# Redesigning a helical minibinder against a Rieske 2Fe-2S domain-containing protein

The target was a Rieske 2Fe-2S domain-containing protein from Alphaproteobacteria; the sequence used may be one domain of it.

Target sequence: MAVWIEACGTEDIGAEEVIRFDHDGRTFIIARDHENHFYCSDGLCTHEEIHLSGGLVVENTIECPKHSSIFNLSTGEVETPPACEDLRTYPTRTEKGRVFVEV

The starting binder was an 87-residue helical minibinder.

Starting binder sequence: GLLIEIYIYRILRVVAERPDPKELARRVLAKIKEKYKDKDEERVAKRLYRAVTKYPTIEEKAAYLLKKRSEFTEEALRRVLELVREQ

Backbone model:
Amino acid sequence: MAVWIEACGTEDIGAEEVIRFDHDGRTFIIARDHENHFYCSDGLCTHEEIHLSGGLVVENTIECPKHSSIFNLSTGEVETPPACEDLRTYPTRTEKGRVFVEV
Amino acid sequence: GLLIEIYIYRILRVVAERPDPKELARRVLAKIKEKYKDKDEERVAKRLYRAVTKYPTIEEKAAYLLKKRSEFTEEALRRVLELVREQ
């Protein structure tokens, strides 16, 4: 059953940046876009399971560091191959300077 | 102003002359993130990378960058121009 957990502070992630978040043996990313919205997805790229925390955030997308697959942070959809499977995303919210995710 | 537009076109012309513009843009972004760590330069380089990877013509690349001009300073554009010329 999914539960809300505190992942980080809003100031732990700058605009168009991403961090790794691990919880209960699972791994995720938390990313902040150019408009200061926060997103959470599975941490591994669906192409070769490379961790996306080393990736490049541009606007509301993230690019995998190895083969440059691009995913939409809001929907998880693959925008650019070689990945062909969307990322799973998780609800996020902010409260009093903290970022919460429902994982 | 006018200098922002001039720098944008100069950057795009230099990038277009290279055999692999996408690789050039990525190398410049990486150098800024790792060595110079300047946020204004990084923003220019990220938008340049998006322009080069998403838009096929110089005119379309320029249109995208000009829509983002409020994110740029003249100094950051000049610095990025210097960096693309060095590659």

The site on the target combined strands and loops. Its strands supplied Glu16, Glu17, Leu56, Val57, Val58, Thr61, Glu63, Ser68 and Ile70, and its loops His34, Glu59, Asn60, Glu79 and Thr80. It was therefore a small greasy patch ringed by acidic side chains. Every structure and every effect on binding described here was computed; nothing was measured in a laboratory.

Each mutant was compared with the parent, the best design up to that point.

## 1. Leu29 and Arg50

This mutant carried glutamine in place of Leu29 and alanine in place of Arg50. It was expected to be a far weaker binder, so the parent was kept. In the parent, the binder's Leu29 (helix 2) lay against the target's Leu56. The binder's Arg50 (helix 3) paired with Glu59, hydrogen-bonded to Thr61 and the backbone of Val58, and packed on Val58. The mutant's own placement was too uncertain to read. Alanine has neither charge nor reach, which probably hurt, though the polar glutamine may share the blame.

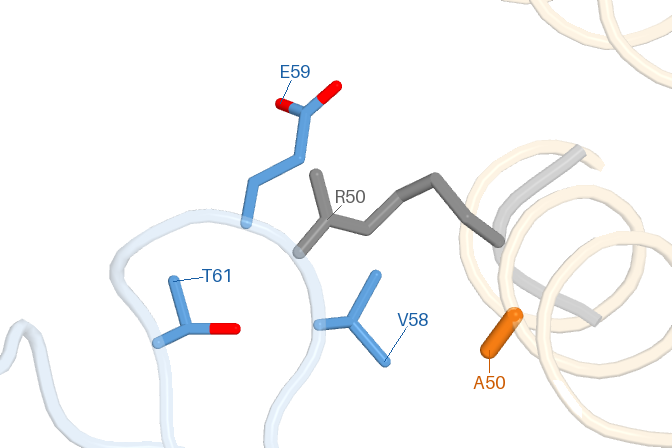
Alanine in place of the binder's Arg50, with the old side chain gray, the new one orange, and the target's Val58, Glu59 and Thr61 blue. Here and below, any dashes link polar atoms that lie close in one sampled model; some don't hold up in repeat predictions, and the text doesn't count them.

## 2. Lys46 and Lys68

Histidine replaced Lys46 and tyrosine replaced Lys68. The mutant was expected to be a much weaker binder, and the parent stayed. The binder's Lys46 (helix 3) had formed a salt bridge with the target's Glu16, packed on it, and hydrogen-bonded to the backbone of Glu16 and Val57. Lys68 (helix 4) had paired with Glu59. No trustworthy complex came out of the model. A likely reason is lost positive charge: tyrosine has none, and histidine is mostly neutral at physiological pH.

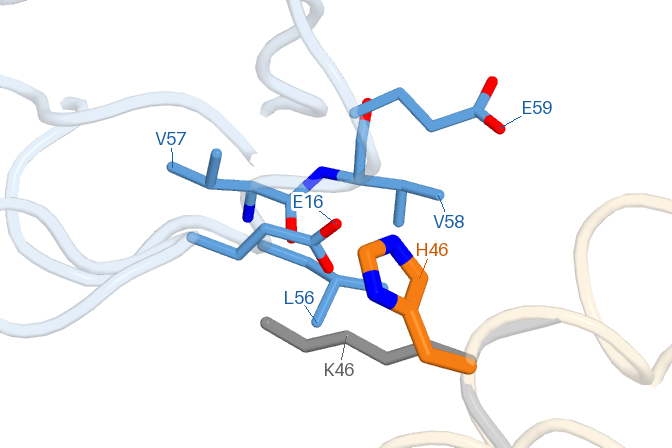
Histidine in place of the binder's Lys46, laid onto the earlier design's pose, with the target's Glu16, Leu56, Val57, Val58 and Glu59.

## 3. Lys46 and Tyr64

Alanine took the place of Lys46, and asparagine that of Tyr64. Again the mutant was expected to bind far more weakly, and it was dropped. Lys46 had the contacts with Glu16 and Val57 described above, while the binder's Tyr64 (helix 4) hydrogen-bonded to the target's Glu59. The new contacts could not be resolved. Alanine can make neither the salt bridge nor the side-chain hydrogen bonds of lysine, a plausible cause, but the asparagine was not tested separately.

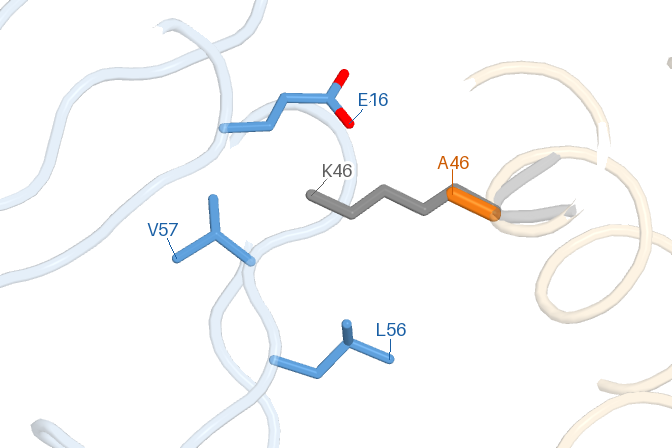
Alanine in place of the binder's Lys46, laid onto the earlier design's pose, with the target's Glu16, Leu56 and Val57.

## 4. Arg10 and Arg50

Here glutamate stood in place of Arg10 and tyrosine in place of Arg50. The prediction was of a far weaker binder, leaving the parent unchanged. Arg10 (helix 1) had no steady contact with the target, whereas Arg50 held Glu59, Thr61 and Val58. The modelled complex was too unsure to show what tyrosine did instead. Tyrosine is large enough to pack but lacks the positive charge that faced Glu59, which may explain the drop.

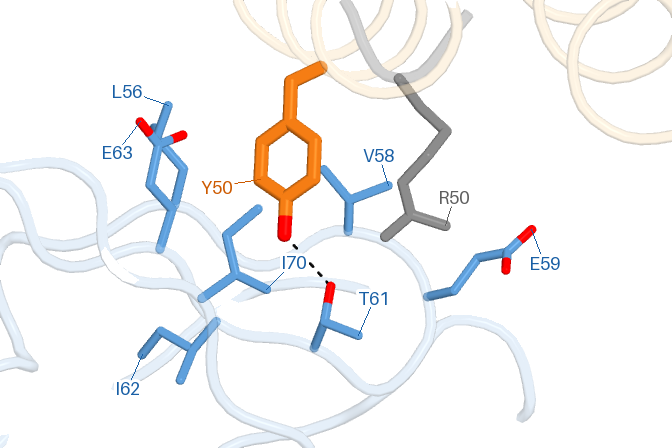
Tyrosine in place of the binder's Arg50, with the target's Leu56, Val58, Glu59, Thr61, Ile62, Glu63 and Ile70.

## 5. Lys22 and Ala63

Arginine replaced Lys22 and glutamate replaced Ala63. This mutant was expected to be a stronger binder and became the parent. Lys22 (helix 2) had made no steady contact; Arg22 hydrogen-bonded to the backbone of the target's Ser68. Position 63 (helix 4) touched nothing before or after. Elsewhere, the binder's Arg26 and Lys33 gained packing on Leu56 and Lys46 on Val58, while Arg50 lost its hydrogen bond to Thr61. Arginine's larger, hydrogen-bonding head group probably helped, but the two mutations were not separated.

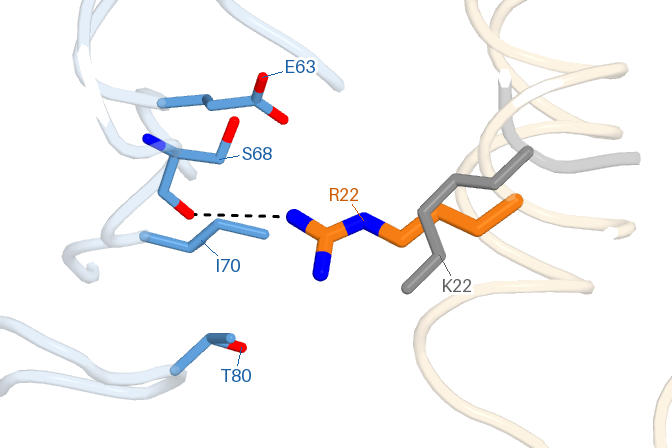
Arginine in place of the binder's Lys22, with the target's Glu63, Ser68, Ile70 and Thr80.

## 6. Arg22 and Lys37

Lysine went back in place of Arg22, and arginine replaced Lys37. The mutant was expected to be a weaker binder, so the parent kept Arg22. The hydrogen bond to the backbone of Ser68 vanished, and residue 37, in a loop, had no steady contact in either form. Packing of Lys33 on Leu56 and of Lys46 on Val58 also went, as did a salt bridge between the binder's Arg50 and the target's Glu79. Together with the previous mutant, this suggests that arginine suits position 22 better than lysine.

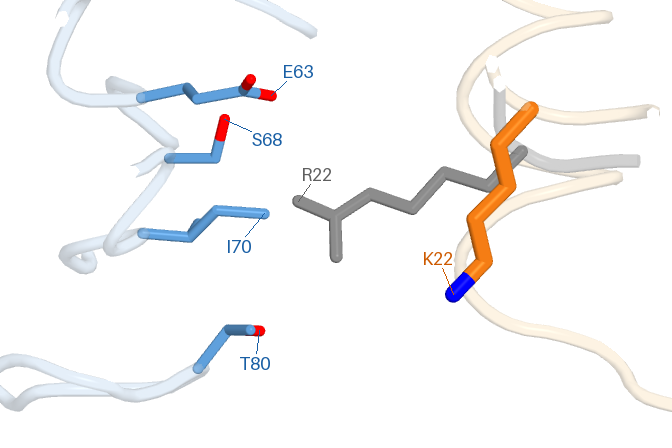
Lysine in place of the binder's Arg22, with the target's Glu63, Ser68, Ile70 and Thr80.

## 7. Tyr49 and Arg50

Asparagine replaced Tyr49 and isoleucine replaced Arg50. A far weaker binder was expected, and the parent stood. Tyr49 (helix 3) had packed on the target's Leu56 and Glu63 and hydrogen-bonded to Glu63; Arg50 had bridged to Glu59 and Glu79. The mutant gave no dependable interface to inspect. Isoleucine cannot pair with those two acids, and asparagine has no aromatic ring, so either change could have done the damage.

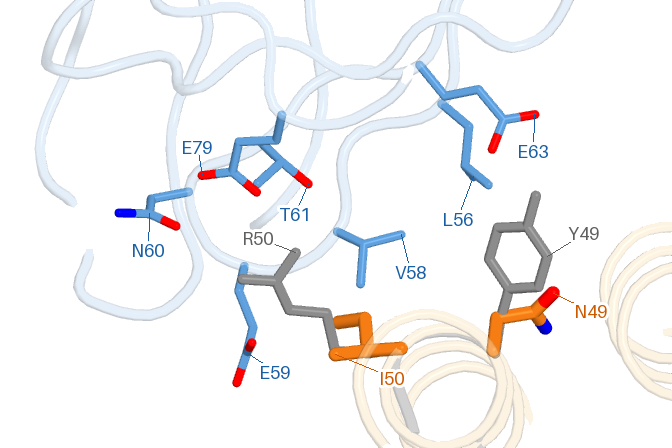
Asparagine in place of the binder's Tyr49 and isoleucine in place of Arg50, laid onto the earlier design's pose, with the target's Leu56, Val58, Glu59, Asn60, Thr61, Glu63 and Glu79.

## 8. Leu29 and Arg47

The mutations were phenylalanine in place of Leu29 and lysine in place of Arg47. The result was expected to be a much weaker binder, and neither was kept. Leu29 had packed on the target's Leu56. The binder's Arg47 (helix 3) had formed salt bridges with both Glu16 and Glu59 and packed on Glu59. With the mutant's pose unreliable, the cause stayed open. Phenylalanine's bulk is one candidate, since the charge at position 47 was preserved.

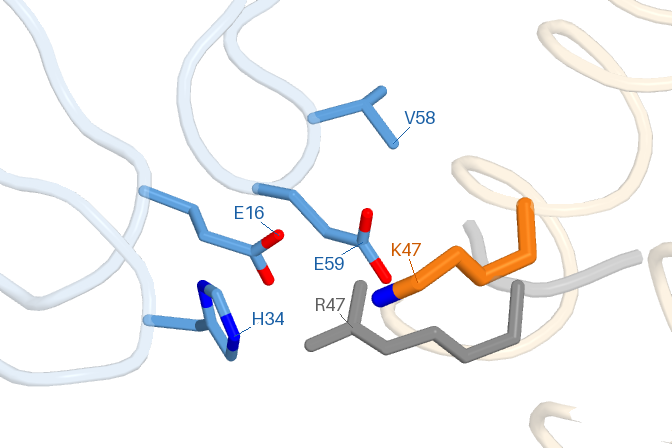
Lysine in place of the binder's Arg47, with the target's Glu16, His34, Val58 and Glu59.

## 9. Pro19 and Leu29

Glutamate replaced Pro19 and isoleucine replaced Leu29. This mutant was expected to be a stronger binder, and both mutations were carried forward. Ile29 still packed on the target's Leu56, as a greasy side chain of the same size might. Residue 19, in a loop, made no steady contact either way. Around them, the binder's Arg26 gained a hydrogen bond to Ser68, Lys33 a salt bridge with Glu17, and Tyr49 packing on Val58; Arg26 and Lys33 no longer packed on Leu56. Which mutation brought the gain is unknown.

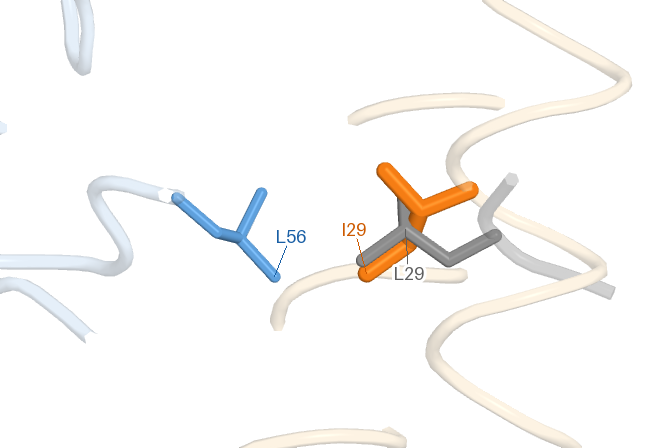
Isoleucine in place of the binder's Leu29, with the target's Leu56.

## 10. Glu42 and Arg47

Methionine replaced Glu42 and lysine replaced Arg47. The mutant was expected to be a far weaker binder, and the parent was retained. Glu42 (helix 3) had sat near the target's Glu17, like charge beside like, so its removal might have looked helpful. Lys47 kept its packing and salt bridge with Glu59 but lost the one with Glu16. The binder's Lys33 and Lys39 also lost Glu17, and Lys68 lost Glu59; only Lys37 gained a bridge, to Glu17. The net loss of charge pairs probably outweighed any relief at position 42.

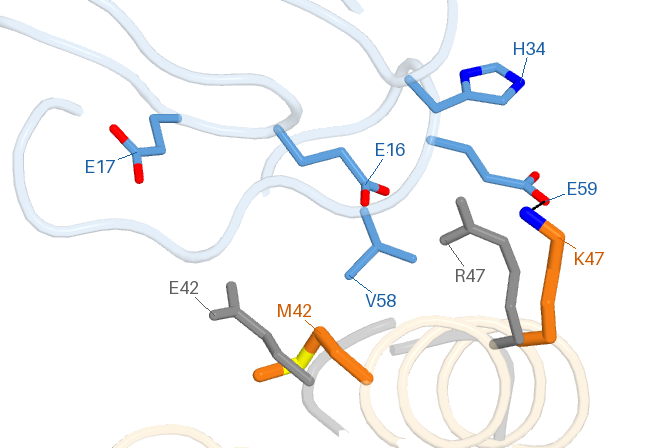
Lysine in place of the binder's Arg47 and methionine in place of Glu42, with the target's Glu16, Glu17, His34, Val58 and Glu59.

## 11. Lys46 and Arg47

Arginine replaced Lys46, and methionine replaced Arg47. Far weaker binding was predicted, so the parent remained. Lys46 had held Glu16, the backbone of Val57 and the surface of Val58; Arg47 had bridged to Glu16 and Glu59. The mutant's contacts could not be trusted. Methionine carries no charge to answer the two acids, a probable cost. Arginine keeps the charge at 46, yet whether it would be tolerated alone was not shown.

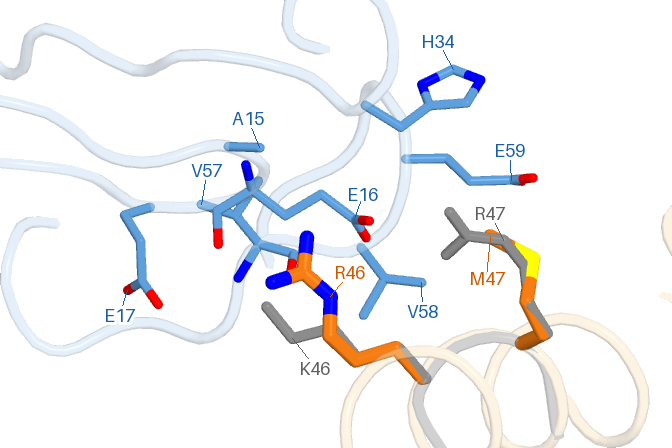
Arginine in place of the binder's Lys46 and methionine in place of Arg47, laid onto the earlier design's pose, with the target's Ala15, Glu16, Glu17, His34, Val57, Val58 and Glu59.

## 12. Arg22 and Tyr64

Lysine replaced Arg22, and proline replaced Tyr64. The mutant was expected to be a far weaker binder and was set aside. By now Arg22 bridged to the target's Glu63, hydrogen-bonded to the backbone of Ser68 and packed on Ile70, while Tyr64 hydrogen-bonded to and packed on Glu59. No believable docking emerged. Proline commonly disrupts helices, and position 64 lies in one, so it may have cost more than a contact.

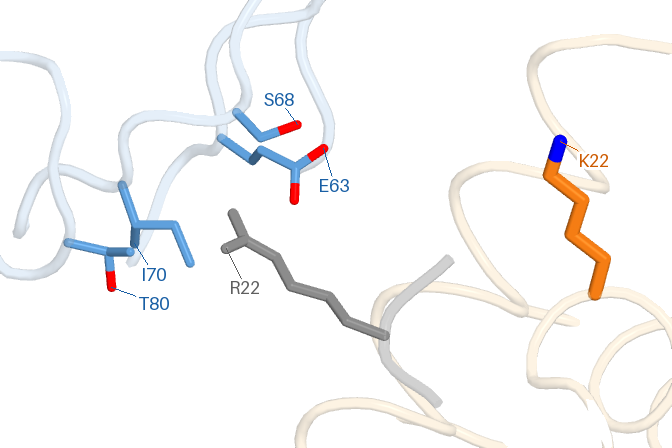
Lysine in place of the binder's Arg22, laid onto the earlier design's pose, with the target's Glu63, Ser68, Ile70 and Thr80.

## 13. Arg10 and Glu23

Glutamate replaced Arg10 and alanine replaced Glu23. The mutant was expected to be a stronger binder and became the parent. Neither residue, in helix 1 and helix 2 respectively, had a steady target contact before or after. The only change recorded at the interface was a loss: the binder's Tyr49 stopped packing on Glu63. The contacts therefore do not explain the improvement. They do suggest that glutamate at position 10 was not the main fault when it was paired with tyrosine at position 50.

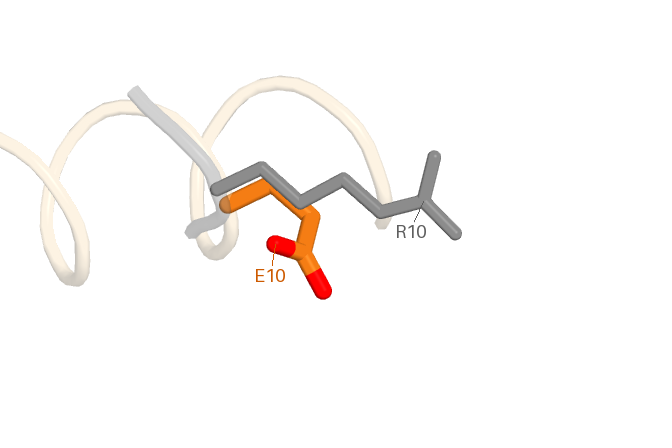
Glutamate in place of the binder's Arg10, with no target residue close enough to be drawn.

## 14. Ala30 and Lys35

Glutamate replaced Ala30 and arginine replaced Lys35. The mutant was expected to bind about as well as the parent, which was kept. Both positions, in helix 2, lacked steady target contacts in either form. The binder's Arg50 gained packing on Val58, without a clear benefit. Changes away from the interface would often be expected to matter little.

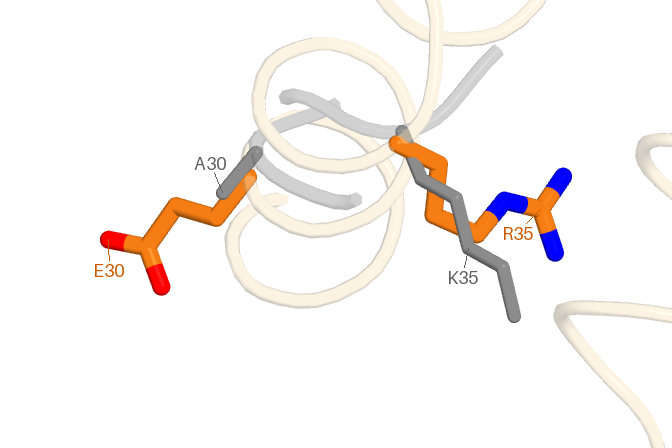
Glutamate in place of the binder's Ala30 and arginine in place of Lys35, with no target residue close enough to be drawn.

## 15. Glu42 and Lys46

Histidine replaced Glu42, and tyrosine replaced Lys46. It was expected to be a far weaker binder, and the parent was unchanged. Glu42 had faced the like-charged Glu17, whereas Lys46 had bridged to Glu16, bonded to the backbone of Glu16 and Val57, and packed on Val58. The predicted complex was too doubtful to interpret. Tyrosine offers bulk but no positive charge for Glu16, which fits the poor result.

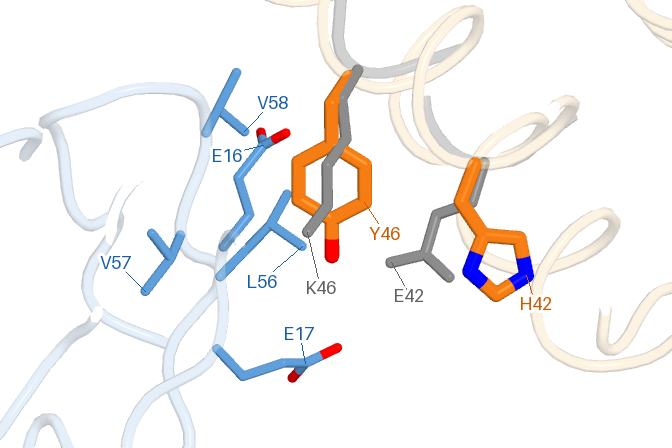
Tyrosine in place of the binder's Lys46 and histidine in place of Glu42, laid onto the earlier design's pose, with the target's Glu16, Glu17, Leu56, Val57 and Val58.

## 16. Ile29 and Arg47

Tyrosine replaced Ile29, and glutamate replaced Arg47. The mutant was expected to be a far weaker binder, and the parent held. Ile29 had packed on Leu56, and Arg47 had bridged to Glu16 and Glu59. No firm pose was obtained. Glutamate would put negative charge beside two acids, probably repelling them, although the larger tyrosine could also have contributed.

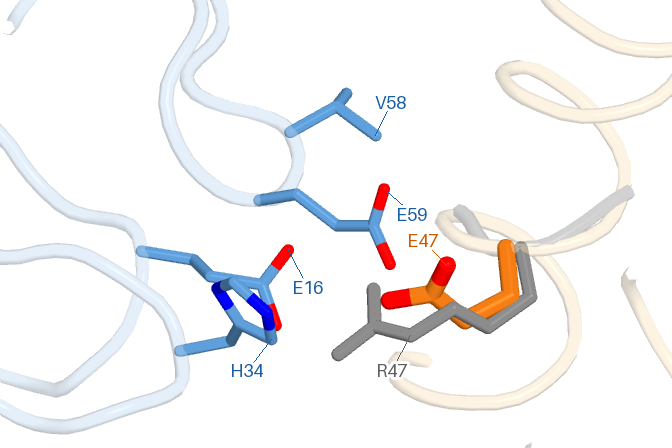
Glutamate in place of the binder's Arg47, laid onto the earlier design's pose, with the target's Glu16, His34, Val58 and Glu59.

## The best design

The best design was the mutant from trial 13. Relative to the start it carried glutamate at 10, glutamate at 19, arginine at 22, alanine at 23, isoleucine at 29 and glutamate at 63. It was expected to be a far stronger binder than the starting design.

Final binder sequence: GLLIEIYIYEILRVVAEREDPRALARRVIAKIKEKYKDKDEERVAKRLYRAVTKYPTIEEKAEYLLKKRSEFTEEALRRVLELVREQ

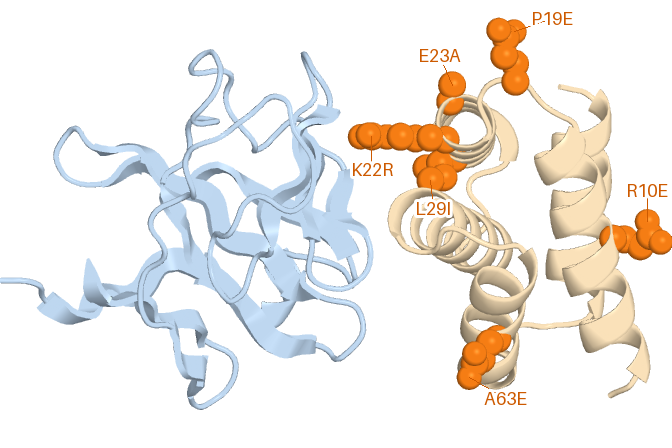
The whole final complex, with the target pale blue, the binder pale orange, and the side chains that differ from the start shown as orange spheres.

## What this target wants from a binder

The predictions favor a positively charged face centred on helix 3. Lys46 meets Glu16 and the backbone of Val57, Arg47 spans Glu16 and Glu59, and Arg50 reaches Glu59 and Glu79. Every replacement tried at these three positions came with a large predicted loss, even those that kept the charge at 46 or 47. Each was paired with another mutation, so the cost of any one remains uncertain. Lys33 and Lys39 add pairs with Glu17, and Lys68 one with Glu59.

On helix 2, arginine is favored over lysine at position 22, where it reaches Glu63 and the backbone of Ser68. Position 29 appears to want a mid-sized greasy side chain against Leu56: leucine and isoleucine served, while mutants with glutamine, phenylalanine or tyrosine there did poorly, always alongside a second change. Tyr49 and Tyr64 are best kept for their contacts with Glu63 and Glu59, though their replacements were never tested alone.

The predictions advise against removing or reversing positive charge opposite the target's acids, and against proline within helix 4. Glu42 sits uneasily near Glu17, but neither mutant that replaced it did well, and both also altered a key helix 3 residue. Positions without target contacts are freer to vary, and some changes there accompanied gains that the contacts cannot explain.